The target is an Rrf2 family transcriptional regulator from Myxococcia.

Target sequence: MKFSKSSDLALHGLWQLATKKKKMLLVAEMARAQKVSETYLAKVFQKLARHGLVKSTRGKKGGFNLAKSPAQITVSDVVRAIETDEPLFTCLGPERGCRGGDHCELKKVFQEAEKRLFDTLSSYSLQTLLDASRAECRKAWLL

Starting minibinder sequence: SEDLLDRFEELLRDFVENDGDFDDLALWDFAYDIIDEYYRRNGDEALFDRFIEAMDNIDAEALRELFEEVV

Computed backbone of the complex, before any changes:
Amino acid sequence: MKFSKSSDLALHGLWQLATKKKKMLLVAEMARAQKVSETYLAKVFQKLARHGLVKSTRGKKGGFNLAKSPAQITVSDVVRAIETDEPLFTCLGPERGCRGGDHCELKKVFQEAEKRLFDTLSSYSLQTLLDASRAECRKAWLL
Amino acid sequence: SEDLLDRFEELLRDFVENDGDFDDLALWDFAYDIIDEYYRRNGDEALFDRFIEAMDNIDAEALRELFEEVV
């Protein structure tokens, strides 16, 4: 089980927006700081915008801002916006049913594990992370 | 490995068949995982820059060549 690079980029990009001194950040600026393709990061941010987590300004070279306050954006919101609706465990997917169906005890374990994972991610907002962060960490990401 | 090249070609084909649908991050996630790991092990900044440029240009042939160099 592994969250995608896209989820990592999304979280770091939202962190950059939450800590920025500027009114907005350009995708090119964020991509340079993360040392990633501008095209790739733009696709990630377009997906975040479709889920109401960021607002874009004019054109593909426009800037982005948070669409909600940092307190209203959870880590779970970000991961769910980027990852598919596919379950984290193969046996929970519609394409591979357990032979035990609804009675499979292993499936129940995986359902509980997935729920606990997202409950945990929902308990952390960008604001929670900002409040816990040290000044050195915040300054490193402004670049 | 041949498994990585096969997976790359599958993802590239899916991307092309969707006429450049930018919602499909699977190709990019896969490409980044492999090239970034190679970069961390080797420090080849020139190769990494070529990869970034190939992604920015959506240059399938360049990406294919890069994968053949690292796998």

All structures and binding effects described here are computed predictions, not experimental findings.

## Mutant 1

Problem. In the binder's second helix, L25 rests against target S6, Y40, K43 and V44, and Y32 against target K5, V36 and Y40. Does L25F/Y32H make the binder attach better?

Solution. No, it is predicted to attach far less well, with no reliable placement on the target. A rigid phenyl ring may crowd the space leucine fills, though the two edits cannot be separated here. The starting sequence remains the working design.

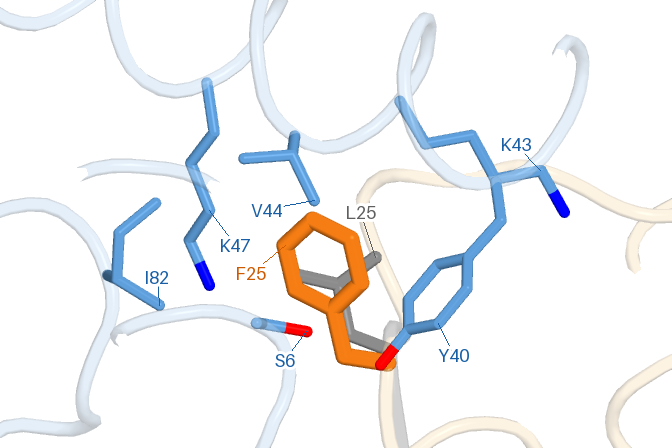
L25F near target S6, Y40, K43 and V44, with the old side chain gray, the new one orange and target residues blue. Dashes in these pictures mark polar contacts in a single prediction; the discussion ignores those that don't recur across predictions.

## Mutant 2

Problem. Binder F15 grazes target K43, and F22 grazes K43 and Q46. Binder Y32 lies against target K5, V36 and Y40, and M55, in the third helix, against S37 and Y40. Assess whether F15R/F22Y/Y32M/M55I is likely to gain or lose affinity.

Solution. It is likely to lose affinity and is dropped. Its position on the target is uncertain. Losing the ring at 32, or replacing flexible methionine with branched isoleucine, may spoil the fit around target Y40.

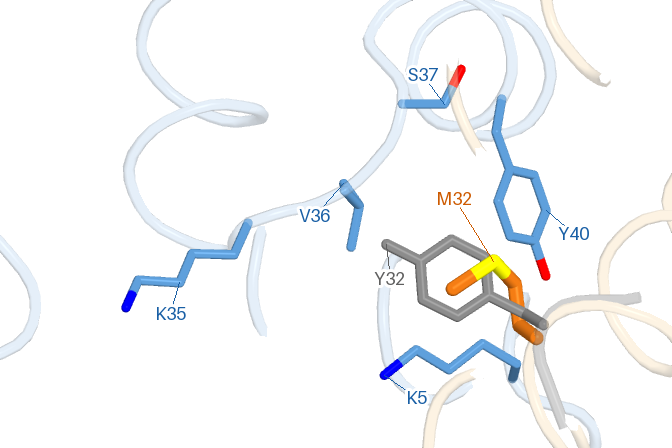
Y32M with target K5, V36, S37 and Y40.

## Mutant 3

Problem. Binder L25 contacts target S6, Y40, K43 and V44. In the third helix, F48 skims target K35, and I52 sits against V36 and S37. Is L25D/F48V/I52E a weaker or stronger partner?

Solution. Much weaker, the prediction suggests, so it is discarded. No dependable complex emerges. Acids at 25 and 52 would put charge against nonpolar target surface, including V44 and V36, where shedding water is probably costly.

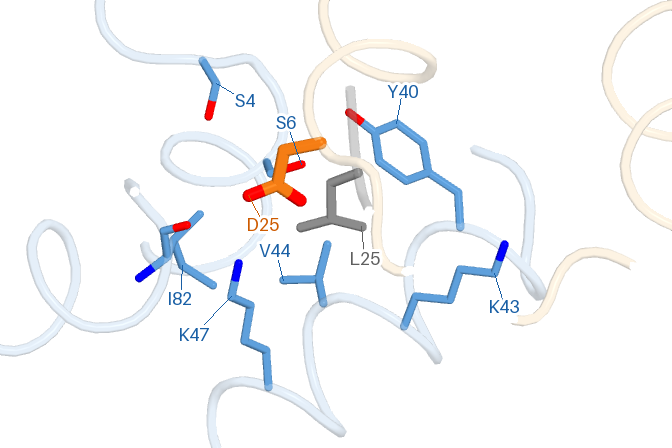
L25D with target S6, Y40, K43 and V44.

## Mutant 4

Problem. Binder D23 forms a salt bridge with target R50, D29 hydrogen-bonds to target S6 and Y40, and Y32 touches K5, V36 and Y40. Binder D56 hydrogen-bonds to target S37 and the backbone of E38 and T39. Does D23S/D29V/Y32E/D56M improve attachment?

Solution. No, modelled attachment is far poorer, with no clear binding position, and the working design stands. Valine and methionine cannot reproduce the side-chain hydrogen bonds of D29 and D56, a plausible cause among several.

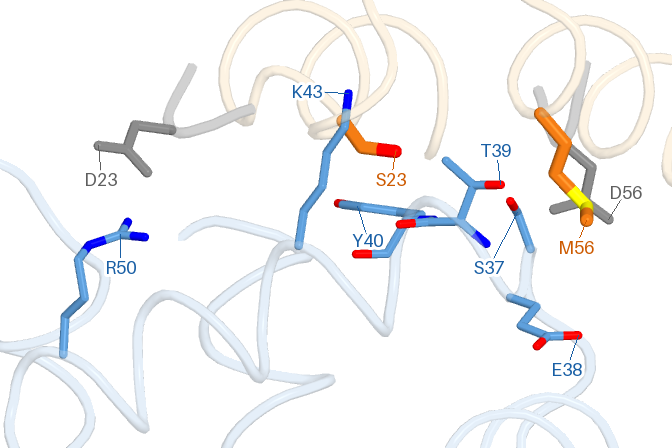
D56M and D23S with target S37, E38, T39 and R50.

## Mutant 5

Problem. Binder F22 lightly touches target K43 and Q46, Y32 meets K5, V36 and Y40, and F48 brushes K35. Binder I58, in a loop, has no lasting target contact. Assess whether F22N/Y32H/F48Y/I58E gains or loses affinity.

Solution. It is predicted to gain affinity and becomes the working design. Binder H32 keeps tyrosine's partners, and N22 stays peripheral, now also brushing target R50. Binder Y48 hydrogen-bonds to the backbone of target K35, and E58 settles against target T39. These added contacts may explain the gain, though no edit is isolated. Since H32 is tolerated here, L25F becomes the likelier problem in mutant 1.

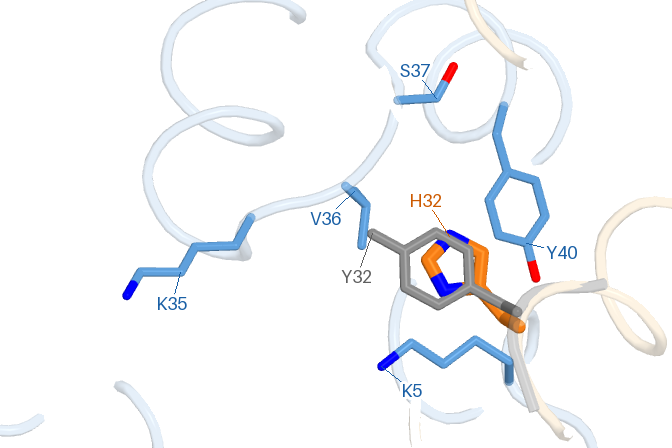
Y32H with target K5, V36 and Y40.

## Mutant 6

Problem. Binder N22 skims target K43, Q46 and R50, while D23 bonds with K47 and R50. Binder D29 touches target S4 and hydrogen-bonds to S6 and Y40, and E58 rests on T39. Is N22D/D23N/D29G/E58N a weaker or stronger partner?

Solution. Weaker, by prediction, and with no trustworthy placement, so mutant 5 stays. D29G is a natural suspect because glycine removes the hydrogen-bonding side chain and tends to loosen a helix.

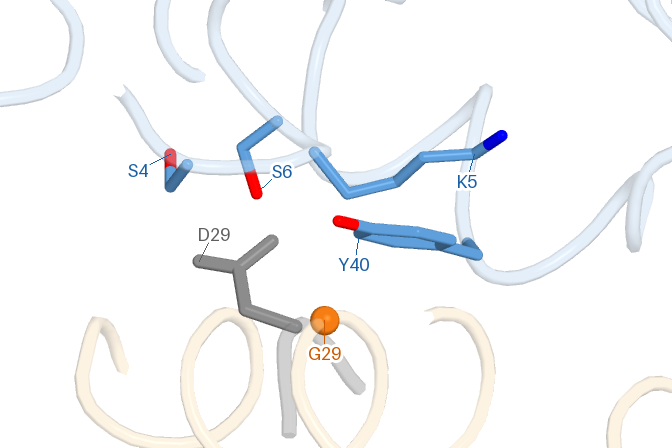
D29G with target S4, S6 and Y40.

## Mutant 7

Problem. Binder D23 pairs with target R50 and makes a backbone hydrogen bond with K47. Binder L25 and W28 both lean on target Y40 and K43, and L25 also reaches V44. Does D23Q/L25E/W28H attach better?

Solution. No, it is expected to attach far less well and is set aside. The model finds no convincing complex. Despite the nearby target lysines, an acid at 25 again accompanies a loss, suggesting that this spot needs nonpolar packing.

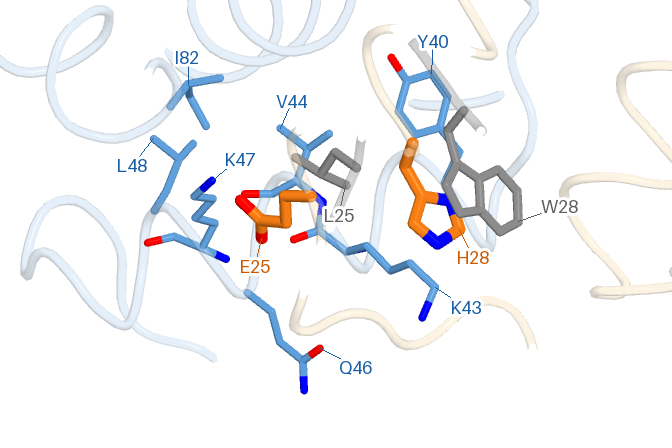
L25E and W28H with target Y40, K43, V44 and K47.

## Mutant 8

Problem. Binder W28 lies against target Y40 and K43, D36 forms a salt bridge with K5, and I52 touches V36 and S37. Binder F51 has no regular target partner. Assess whether W28M/D36M/F51Y/I52M gains or loses affinity.

Solution. A gain is predicted, making this the working design. Binder M28 and M52 keep their predecessors' partners, while M36 and Y51 make no steady contact. The salt bridge to target K5 disappears, as do the binder Y48 bond to target K35 and a binder D56 bond to target T39. Flexible methionines may fit the surface more comfortably, but the contacts alone do not explain the gain.

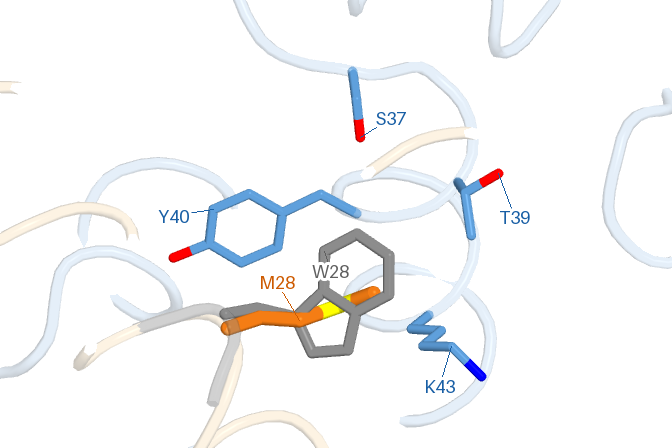
W28M with target Y40 and K43.

## Mutant 9

Problem. Binder L25 nestles among target S6, Y40, K43, V44 and K47. Binder H32 touches target K5 and Y40, M55 touches Y40, and E58 lies on T39 and now forms a salt bridge with K43. Is L25S/H32Y/M55N/E58Y a weaker or stronger partner?

Solution. Much weaker in the model, which cannot place it with confidence, so mutant 8 is retained. Serine and asparagine probably strip nonpolar cover from target Y40, and tyrosine at 58 cannot form the salt bridge. H32Y only restores the starting residue and is harder to blame.

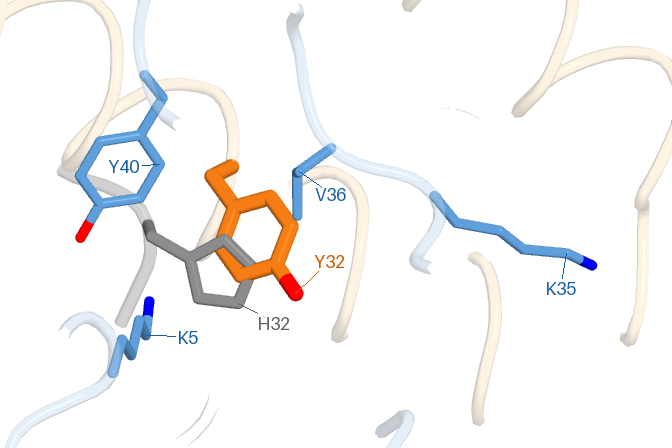
H32Y with target K5, V36 and Y40.

## Mutant 10

Problem. Neither binder N18, in a loop, nor F67, in the fourth helix, has a steady target contact. Does N18E/F67I improve attachment?

Solution. Yes, it is predicted to attach better and becomes the working design. Neither new residue engages the target, so contacts offer no explanation. An effect on the binder's fold, or added negative charge toward a lysine-rich site, is possible.

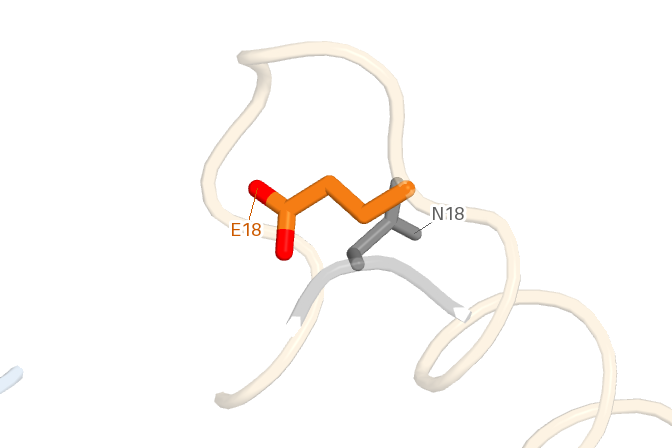
N18E, with no target residue close enough to draw.

## Mutant 11

Problem. Binder S1 makes no lasting target contact, while D24, in the second helix, lies against target K43 and forms a salt bridge with it. Assess whether S1G/D24I gains or loses affinity.

Solution. Likely neither; predicted affinity holds, and mutant 10 stays. Binder G1 makes no contact, and I24 still touches target K43 without the charge pairing. Packing against lysine's hydrocarbon stem may compensate for the lost bridge.

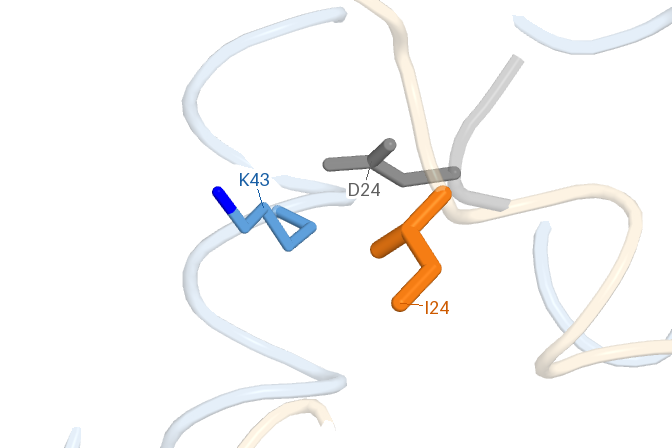
D24I with target K43.

## Mutant 12

Problem. Binder D24 pairs with target K43, while S1 and the fourth helix's E61 have no regular target partners. Is S1G/D24I/E61D a weaker or stronger partner?

Solution. Apparently neither, by prediction, so the working design is unchanged. Binder I24 again rests on target K43, D61 stays off the interface, and E58 loses its packing against K43. Comparison with mutant 11 suggests that E61D matters little.

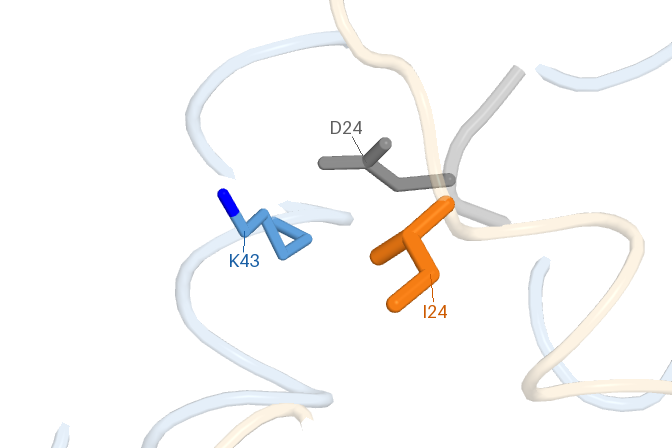
D24I beside target K43.

## Mutant 13

Problem. By now binder D23 has no steady target contact, nor do L47 in the third helix and E68 in the fourth. Does D23A/L47I/E68R attach better?

Solution. Yes, modelled attachment improves, and this becomes the working design. The new side chains make no steady contacts, but binder D21 gains a salt bridge with target R50, and binder N22 a hydrogen bond to target K47. Alanine favors helices and may help position these neighbors, although its contribution is not isolated.

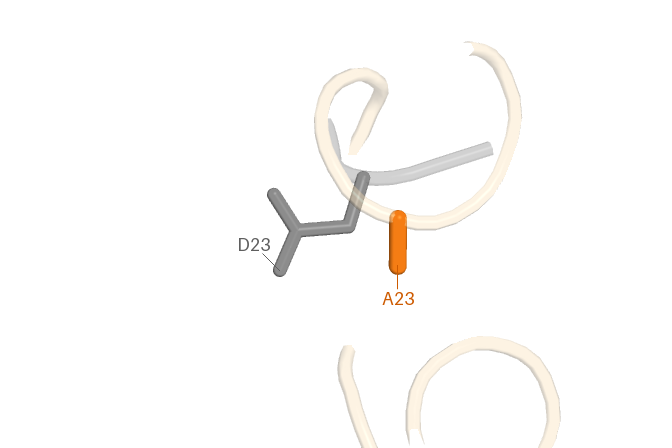
D23A, with no target residue close enough to draw.

## Mutant 14

Problem. Binder R13, in the first helix, and A31 and I34, in the second, all lack lasting target contacts. Assess whether R13E/A31T/I34V gains or loses affinity.

Solution. It is likely to lose affinity, so mutant 13 is kept. The edited residues remain off the interface, and binder M52 gains contact with target S37, which does not explain a loss. Threonine and valine are relatively poor helix formers and may unsettle the main binding helix.

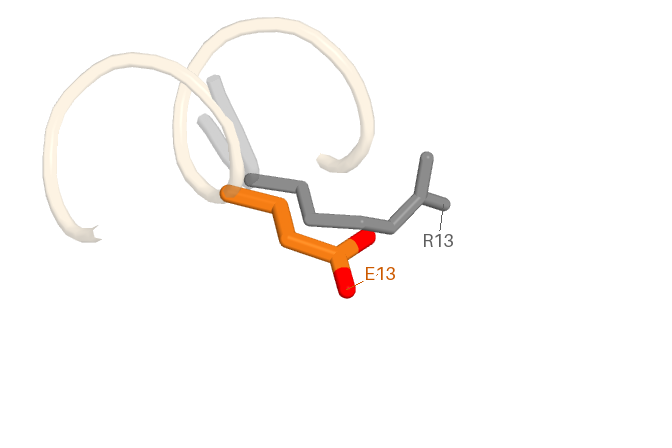
R13E, with no target residue close enough to draw.

## Mutant 15

Problem. Binder N22 hydrogen-bonds to target K47, and M28 lies against Y40 and K43. Binder D56 hydrogen-bonds to target S37, E38 and T39, while E58 touches T39 and pairs with K43. Is N22K/M28A/D56L/E58D a weaker or stronger partner?

Solution. Far weaker, the model indicates, with no reliable binding position, and it is not kept. Leucine lacks aspartate's hydrogen-bond acceptors, and alanine offers little packing. Lysine at 22 may also repel target K47, and the shorter acid at 58 may fall short of K43.

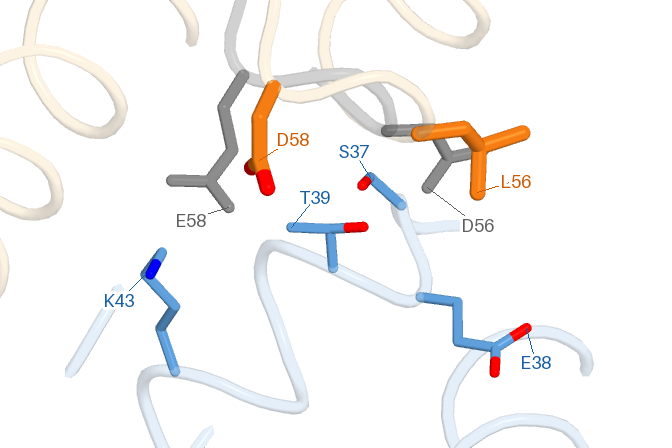
D56L and E58D with target S37, E38, T39 and K43.

## Mutant 16

Problem. Binder M28 touches target Y40 and K43, H32 touches K5 and Y40, and D33 forms a salt bridge with K2. Binder D56 bonds to target S37, E38 and T39. Does M28Q/H32Y/D33W/D56N improve attachment?

Solution. No, predicted attachment is far poorer, no convincing complex appears, and the mutant is dropped. Tryptophan cannot keep the salt bridge, and glutamine makes a packing position polar. Asparagine resembles aspartate in shape but may accept the target's backbone hydrogen bonds less well. Any of these could contribute.

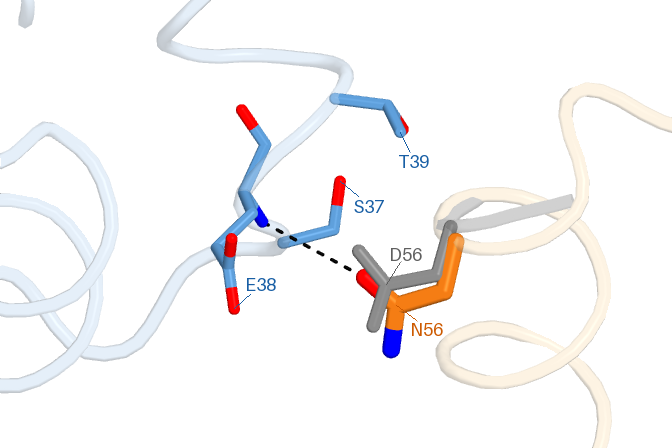
D56N with target S37, E38 and T39.

## What the target wants

The best design overall is mutant 13, which also carries the edits of mutants 5, 8 and 10. It has a confidently modelled interface and is predicted to bind far better than the start.

Final sequence: SEDLLDRFEELLRDFVEEDGDNADLALMDFAHDIIMEYYRRNGDEAIYDRYMEAMDNEDAEALRELIREVV

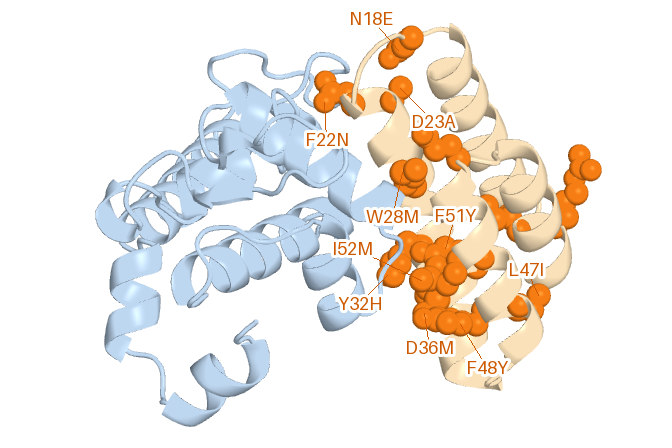
The final complex, with the target pale blue, the binder pale orange and side chains that differ from the start as orange spheres.

The predictions favor close packing around target Y40, with leucine at binder position 25, methionine at 28 and 55, and a ring such as histidine at 32. Methionine at binder position 52 suits target V36. They also favor aspartate at binder positions 29 and 56, the former hydrogen-bonding to target S6 and Y40, the latter to S37 and the backbone of E38 and T39.

Around this center, the favored design matches the target's positive charges with acids: binder D21 with target R50, D33 with K2, and D24 and E58 with K43. Binder N22 adds a hydrogen bond to target K47. The acid at 24 appears replaceable by isoleucine.

The predictions argue against replacing binder L25, D29 or D56, putting small or polar residues at 28 or 55, and perhaps adding poor helix formers to the second helix. Each warning rests on mutants with several edits, so it describes a pattern and does not establish the cost of a single change.